# Substitutions in a nanobody designed against an EthD family reductase

The target was an EthD family reductase from Agromyces.

Target sequence: MDEVKLSLIIEVPARPVEFESAFPALLDLAGTMPGLLRIETARIFPCRDGSPSPVHRTLDLYFDSYRTASRATDTPLAKTFFDGLTGAGGRFTRLLGHVETHATACAVPSGMQWPAREAALAGQAA

Starting nanobody, numbered sequentially along the chain: EVQLVESGGGLVQAGGSLRLSCVASGITLSGEILAWYRQPPGNERDWVATIFKGITSYADSVKGRFTVSRDNAKNTLYLQMNSLEPEDTATYYCWDYQSAIWGQGTLVTVSS

A model of the two together, with the target as the first chain:
């Protein structure tokens, strides 16, 4: 499966509360794009050093191919979505990318031992 | 039965204004994604404007001259057309994306 995603990196708007009140309708509209597989969005935390993040949200729209994504974004509905995002005060970077998935191990393998200090940090206090 | 009925078309001089109406029956327009399309004589239907809740969008050729709006109490979609040009001559249709229903169309003729 050669999934493709359209990623929107949405900068902090001048009026974040107003942007957020409009955002559910924007998600509903994005959901009507033809061939869309799923949507993921994230509200971005402030930087850990206390500085503000320049990014307010990410929004990822998933499609099964480059052609599907390209066709979906060239529609009046897509234009309405992008115009709505801008009209709500959103400035964004638009990226189209090939999705690559890496499977990772989530559990400690059988026979693996953690030194006591490392086990305590991972929540495996022995 | 779901129906969309356009009205307000007619003959107008270039530079003039018209307001088109699209009255719905059998559905409530407030939650629908609604659009205006137009079909110039001898051509395919072209997208004009879309409205969904508070979101509006326009084709480049009409932006700044046309305004789409909705009156939920009257269950009616509007298209306010200002600064009309001869190139705006077409049959105008309203469209509901969710029900996939067209109206019958209303003819707008803009003379030089």
């Amino acid at each position: 499966m050669d999934e493709v995603k359209l990623s929107l990196i949405i900068e902090v708007p001048a009026r974040p509360v107003e942007f957020e009140s409009a955002f559910p309708a924007l998600l509903d509209l994005a959901g009507t794009m033809p061939g869309l597989l799923r949507i993921e969005t994230a509200r971005i935390f402030p930087c850990r050093d206390g500085s503000p993040s320049p990014v307010h949200r990410t929004l990822d729209l998933y499609f099964d191919s480059y052609r599907t994504a390209s066709r979906a974004t060239d529609t009046p509905l897509a234009k309405t979505f992008f115009d709505g995002l801008t009209g709500a005060g959103g400035r964004f970077t638009r990226l189209l990318g090939h999705v690559e998935t890496h499977a990772t191990a989530c559990a400690v393998p059988s026979g693996m031992q953690w030194p006591a200090r490392e086990a305590a940090l991972a929540g495996q206090a022995a | 039965e779901v129906q969309l009925v356009e009205s307000g078309g007619g003959l107008v001089q270039a530079g003039g204004s018209l307001r088109l109406s699209c009255v719905a029956s059998g559905i409530t327009l407030s939650g629908e994604i609604l659009a205006w399309y137009r079909q110039p004589p001898g051509n395919e239907r072209d997208w004009v404007a879309t409205i969904f809740k508070g979101i509006t969008s326009y084709a480049d050729s009409v932006k700044g001259r046309f305004t789409v709006s909705r009156d939920n109490a009257k269950n009616t979609l509007y298209l306010q057309m200002n600064s009309l040009e001869p190139e705006d001559t077409a049959t105008y249709y309203c469209w509901d994306y969710q029900s996939a229903i067209w109206g019958q169309g209303t003819l707008v003729t803009v003379s030089s």

All structures and binding effects described here were computed, and none was measured.

1. The first round tested Ser57Asp in the binder's CDR2 loop, where the serine lay against target Thr80 and hydrogen-bonded to target Asp83. Computed binding went down, and the starting design remained the current lead. The nanobody adopted a different pose, with Asp57 forming a salt bridge to target Arg48. Repulsion from Asp83 may have disfavored the original arrangement.

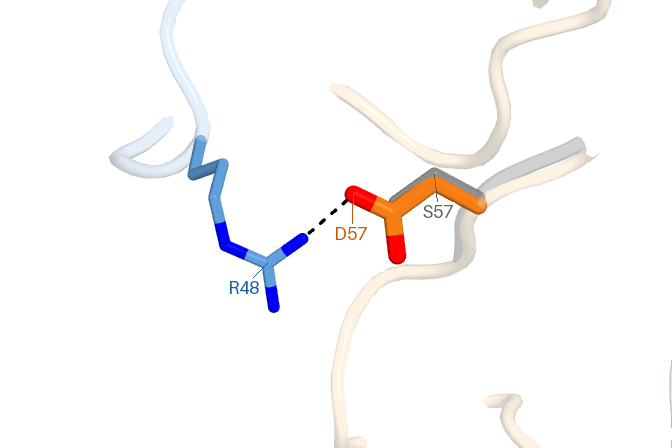
Ser57Asp beside target Arg48, with the old binder overlaid on the new pose, the old side chain in gray, the new one in orange and the target in blue. In every panel, a dashed line is a polar contact in that particular model; only those that persist from model to model count as bonds in the text.

2. Ser57Lys was paired with Tyr97Ile, replacing the serine at target Thr80 and Asp83 and a CDR3 tyrosine that rested on target Leu77. Computed binding fell sharply. The model found no reliable placement for the variant. Although lysine could complement Asp83 in charge, it may have been too long for the site, and the loss of the ring at position 97 may also have mattered.

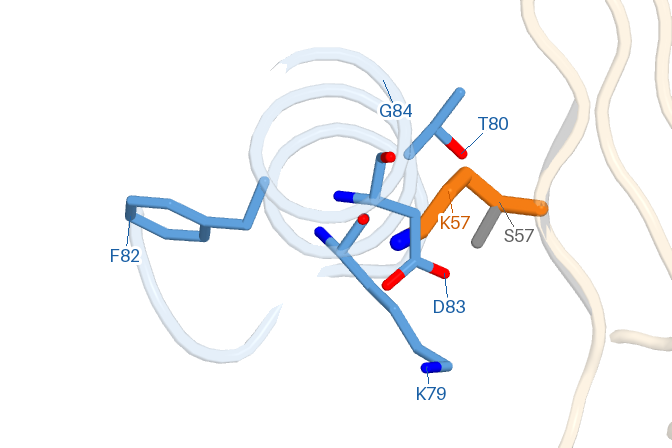
Ser57Lys overlaid on the earlier pose, near target Lys79, Thr80 and Asp83.

3. Phe52His and Tyr97His changed two aromatic residues of the binder. Phe52 had touched target Ala25, Asp28 and Leu29, and Tyr97 had touched target Leu77. Computed binding went up, and this variant became the current lead. His52 kept the phenylalanine's contacts and added a hydrogen bond to Asp28, while His97 reached target Thr32 as well as Leu77. Nearby, binder Thr50 gained a hydrogen bond to target Thr80 and binder Lys53 met Ala25, although binder Ile33 lost Thr32 and binder Ile55 lost Thr80. A ring able to donate a hydrogen bond probably suited the acidic Asp28, but this round did not separate the two substitutions.

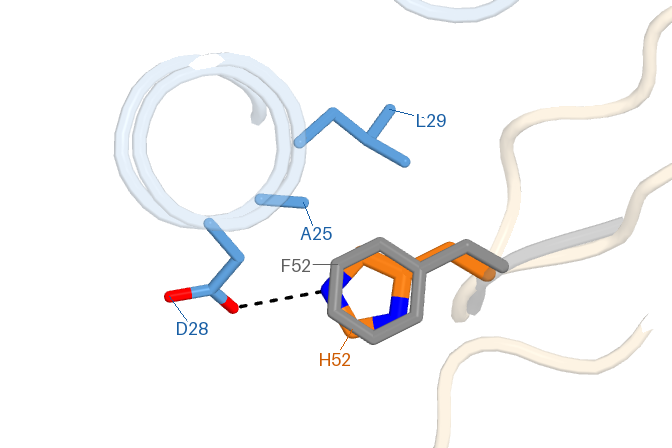
Phe52His with target Ala25, Asp28 and Leu29.

4. The next round combined Thr50Asn with His97Phe. Binder Thr50 had hydrogen-bonded to target Thr80, and His97 had lain against target Thr32 and Leu77. The result was a large drop in computed binding. No dependable complex emerged. Asparagine is polar like threonine but differs in reach and branching, so it may have fitted Thr80 poorly; the phenylalanine could also have contributed.

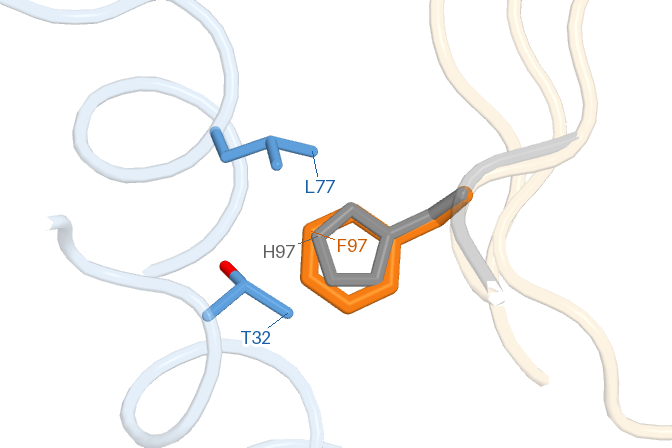
His97Phe overlaid on the earlier pose, with target Thr32 and Leu77.

5. Ile55Phe and Tyr58Phe were made together in CDR2. Ile55 had sat against target Ala25, Leu26 and Leu29, whereas Tyr58 only grazed target Lys79. Computed binding went down steeply. Phe55 kept Ala25 and Leu26 and reached target Ala22, Gly84 and Ala88, but lost Leu29. Phe58 still grazed Lys79, and the hydrogen bond from binder Thr50 to target Thr80 disappeared. The bulky ring at position 55 may have displaced the loop, touching more residues while fitting less well.

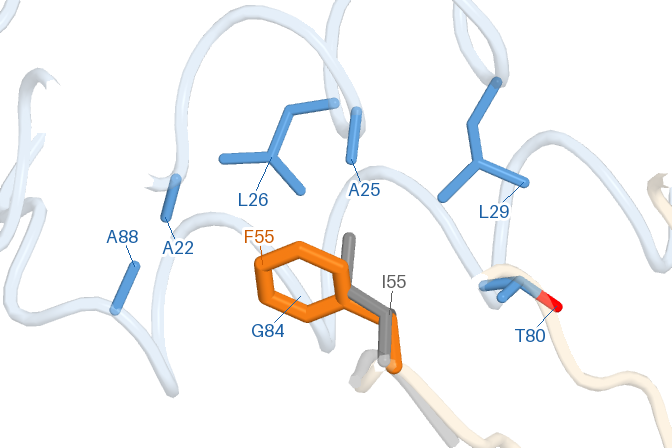
Ile55Phe among target Ala22, Ala25, Leu26, Leu29, Gly84 and Ala88.

6. Lys53Leu was combined with Ser57Asp. Binder Lys53 had touched target Ala25 and formed a salt bridge with target Asp28, while Ser57 had hydrogen-bonded to target Asp83. Computed binding dropped far below that of the current lead. The binding mode became uncertain. Removing a positive charge and adding a negative one probably suited neither of the target's aspartates.

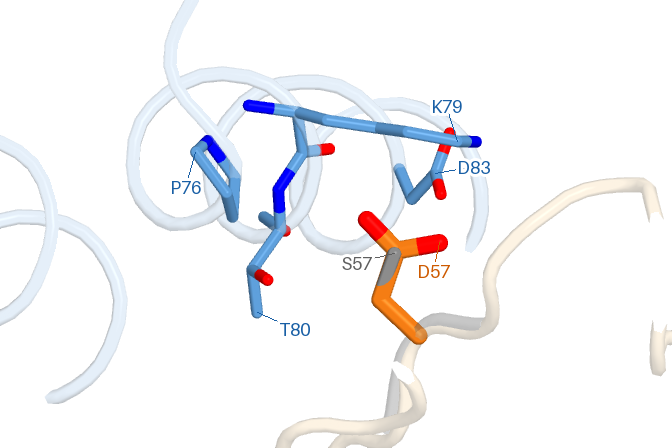
Ser57Asp overlaid on the earlier pose, near target Lys79, Thr80 and Asp83.

7. His52Tyr and His97Tyr replaced the histidine that hydrogen-bonded to target Asp28 and the one that touched target Thr32 and Leu77. Computed binding was essentially unchanged, and the histidines were retained. Both tyrosines reproduced the histidines' contacts, including the hydrogen bond, though binder Lys53 no longer touched target Ala25. This variant differed from the starting design only by a hydroxyl group at position 52, which suggested that the bond to Asp28 explained much of the gain in round 3.

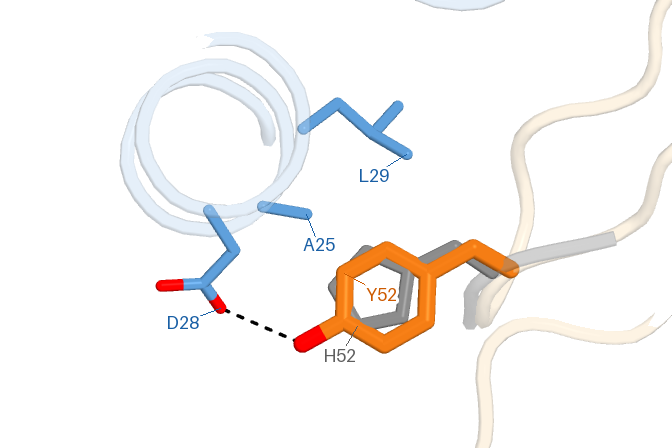
His52Tyr with target Ala25, Asp28 and Leu29.

8. Lys53Tyr was tested alone, at the binder lysine that touched target Ala25 and paired with target Asp28. A large fall in computed binding followed. Tyr53 kept the contact with Ala25 but could not form the salt bridge, suggesting that the lysine's charge mattered more than its packing.

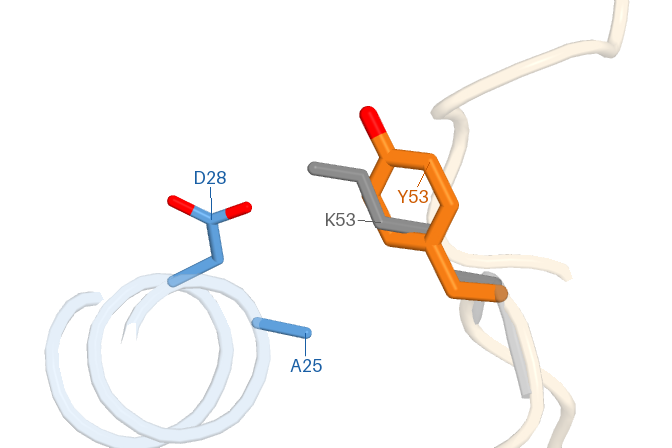
Lys53Tyr with target Ala25 and Asp28.

9. Ala100Asp changed a CDR3 residue that had no consistent contact with the target. Computed binding rose, and Asp100 joined His52 and His97 in the current lead. The aspartate made no consistent contact either, although binder Ile55 now also touched target Gly84. The contacts did not clearly explain the gain, which may have been an indirect effect of loop shape or charge.

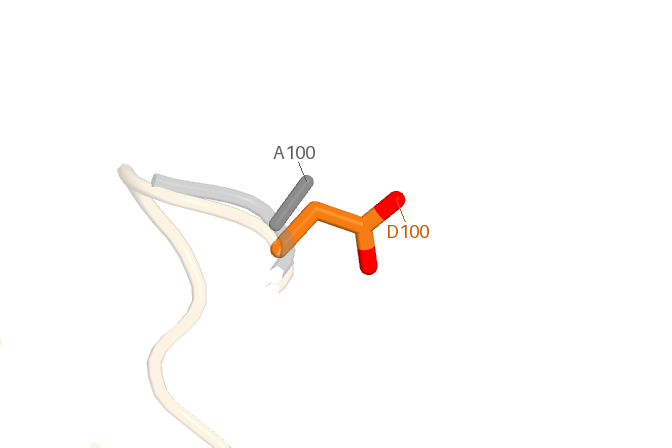
Ala100Asp, with no target residue close enough to be drawn.

10. Ile55Val and Ser57Asn came next. Binder Ile55 had contacted target Ala25, Leu26, Leu29 and Gly84, and Ser57 had contacted target Thr80 and Asp83. Computed binding declined sharply. The variant could not be placed with confidence. Valine may have been too short for the hydrophobic patch, or asparagine too large for the serine's place, even though both changes were chemically conservative.

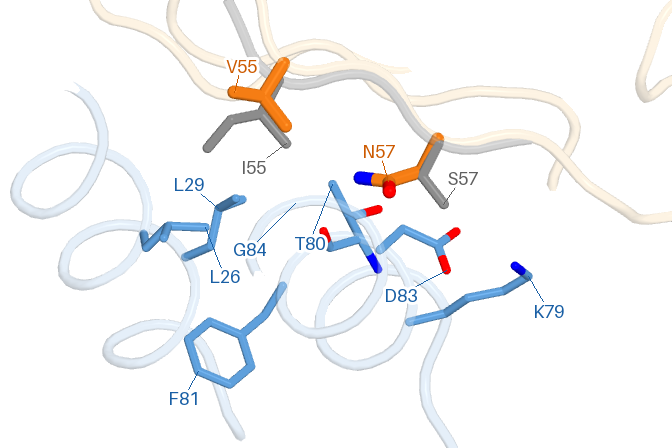
Ile55Val and Ser57Asn overlaid on the earlier pose, near target Leu26, Leu29, Thr80, Asp83 and Gly84.

11. Ser57Gly was paired with Trp95Arg. The serine had hydrogen-bonded to target Asp83, and the CDR3 tryptophan had rested on target Leu77. Computed binding went down. Gly57 only brushed target Thr80, and Arg95 had no lasting contact. Binder Thr50 lost its hydrogen bond to Thr80, and binder Ile55 lost target Gly84. New salt bridges joined binder Asp60 to target Lys79 and binder Lys63 to Asp83, but apparently did not make up for the lost packing and hydrogen bonds.

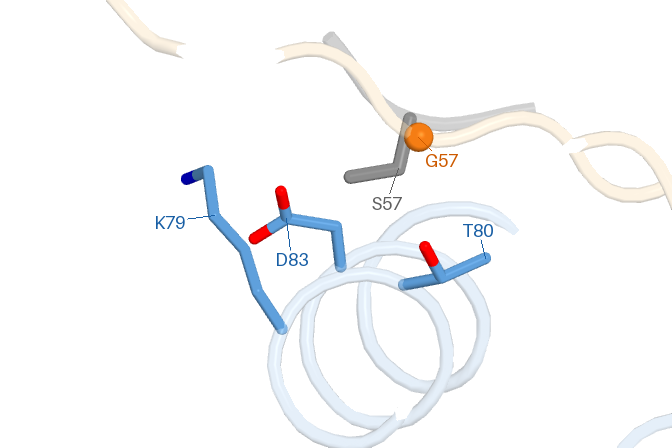
Ser57Gly with target Lys79, Thr80 and Asp83.

12. Thr56Asp and His97Phe altered a binder threonine that grazed target Asp83 and the histidine at target Thr32 and Leu77. The pair lowered computed binding. Asp56 made no persistent contact, while Phe97 touched the same residues as the histidine. The contacts left the cause open: an acid near Asp83 and the loss of a polar group beside Thr32 were both possible explanations.

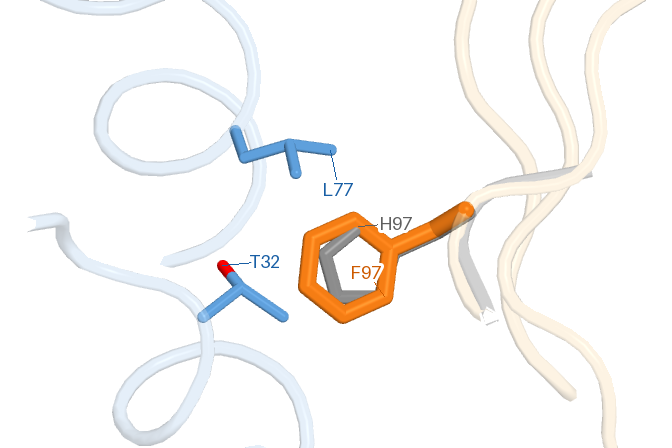
His97Phe with target Thr32 and Leu77.

13. Thr50Asn was combined with Ile55Pro, replacing the hydrogen-bond partner of target Thr80 and the isoleucine at target Ala25, Leu26, Leu29 and Gly84. Computed binding fell by a wide margin. No trustworthy pose was obtained. Proline restricts the backbone and may have distorted CDR2, although Thr50Asn had also been part of the large loss in round 4.

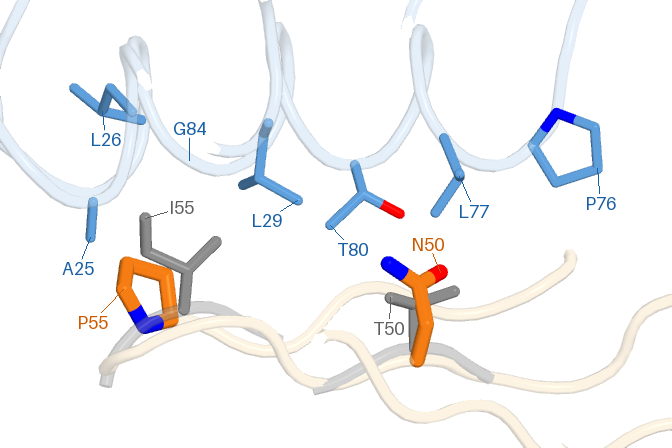
Ile55Pro and Thr50Asn overlaid on the earlier pose, near target Ala25, Leu26, Leu29 and Thr80.

14. Ser57Tyr was the sole substitution in this round, at the binder serine that met target Thr80 and Asp83. It sent computed binding far down. The model did not settle on a complex. The serine lay close against a target helix, where there was probably no room for an aromatic ring, even one bearing a hydroxyl.

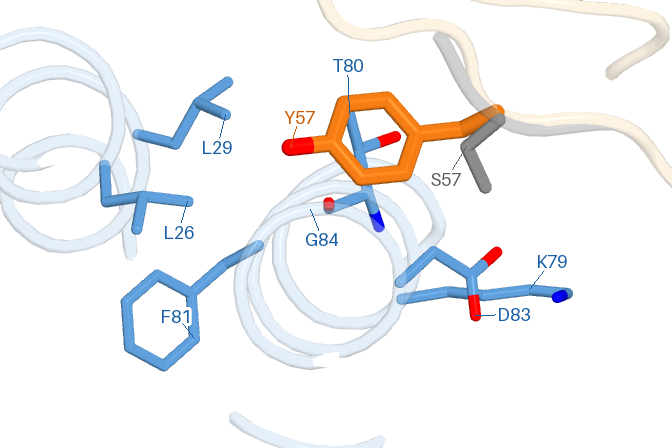
Ser57Tyr overlaid on the earlier pose, near target Lys79, Thr80, Asp83 and Gly84.

15. Ile33Tyr and Ser57Glu replaced a CDR1 residue that touched target Leu29 and the serine bonded to target Asp83. Computed binding decreased greatly. The predicted pose was unreliable. Glutamate would bring both length and negative charge toward Asp83, and tyrosine might crowd Leu29, but their effects could not be separated.

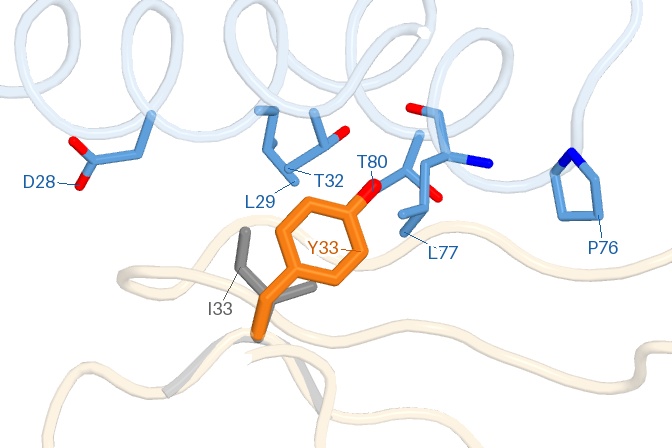
Ile33Tyr overlaid on the earlier pose, near target Leu29, Thr32 and Leu77.

16. Ile55Leu was tested with Tyr58His. Binder Ile55 had touched target Ala25, Leu26, Leu29 and Gly84, and Tyr58 had made glancing contact with target Lys79 and Asp83. Computed binding went down. Leu55 kept the isoleucine's contacts except Gly84, and His58 brushed only Lys79. Isoleucine's branching may have fitted the patch better, though an effect of His58 could not be excluded.

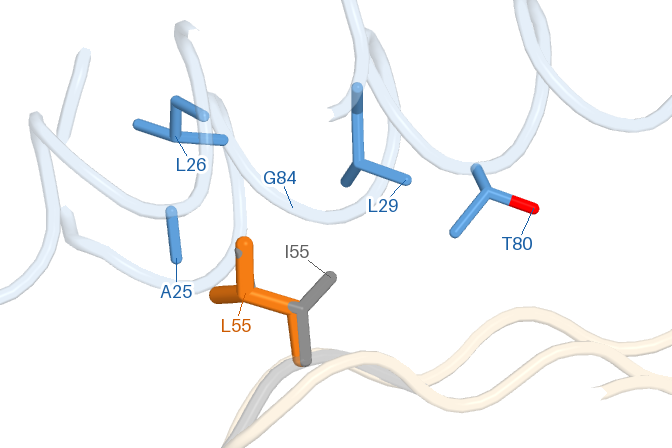
Ile55Leu with target Ala25, Leu26, Leu29 and Gly84.

17. Ser57Phe replaced the binder serine that lay against target Thr80 and hydrogen-bonded to target Asp83. Computed binding dropped steeply. No convincing placement was found. Phenylalanine could not form that hydrogen bond and, like tyrosine, was probably too bulky for the site.

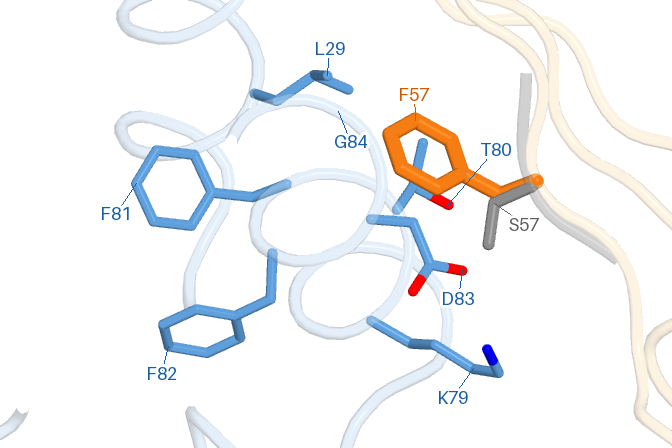
Ser57Phe overlaid on the earlier pose, near target Lys79, Thr80, Asp83 and Gly84.

The best design was the one from round 9, carrying Phe52His, Tyr97His and Ala100Asp. Its computed binding was far above that of the starting design, and its interface was predicted with confidence.

Final sequence: EVQLVESGGGLVQAGGSLRLSCVASGITLSGEILAWYRQPPGNERDWVATIHKGITSYADSVKGRFTVSRDNAKNTLYLQMNSLEPEDTATYYCWDHQSDIWGQGTLVTVSS

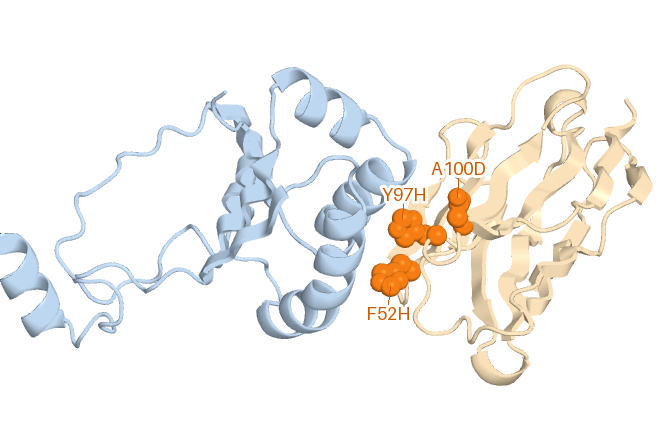
The final complex, with the target in pale blue, the binder in pale orange and the side chains introduced by Phe52His, Tyr97His and Ala100Asp as orange spheres.

The predictions favored a binder that covered the hydrophobic residues of two helical stretches of the target and supplied polar partners for Asp28 and Asp83, mostly through CDR2. Target Asp28 was best served by lysine at binder position 53 and a hydrogen-bonding ring, histidine or tyrosine, at position 52. Binder Ile55 fitted the patch formed by target Ala25, Leu26, Leu29 and Gly84. Small hydroxyl residues, binder Thr50 and Ser57, hydrogen-bonded to target Thr80 and Asp83, respectively.

Around this core, the favored designs placed Ile33 on target Leu29, framework Trp47 on target Pro76 and Lys79, and both Trp95 and a polar ring at position 97 on target Leu77. Binder Asp100 raised computed binding without a consistent contact. The preferences at binder positions 33, 50, 55, 95 and 97 were less certain because they rested on paired substitutions, and Trp47 was never varied.

The predictions argued against giving up the positive charge at binder position 53, reshaping the side chain at position 55, or placing acids near target Asp83. They argued most consistently against replacing binder Ser57, since every variant that did so, whether with a charged, larger or smaller residue, had lower computed binding.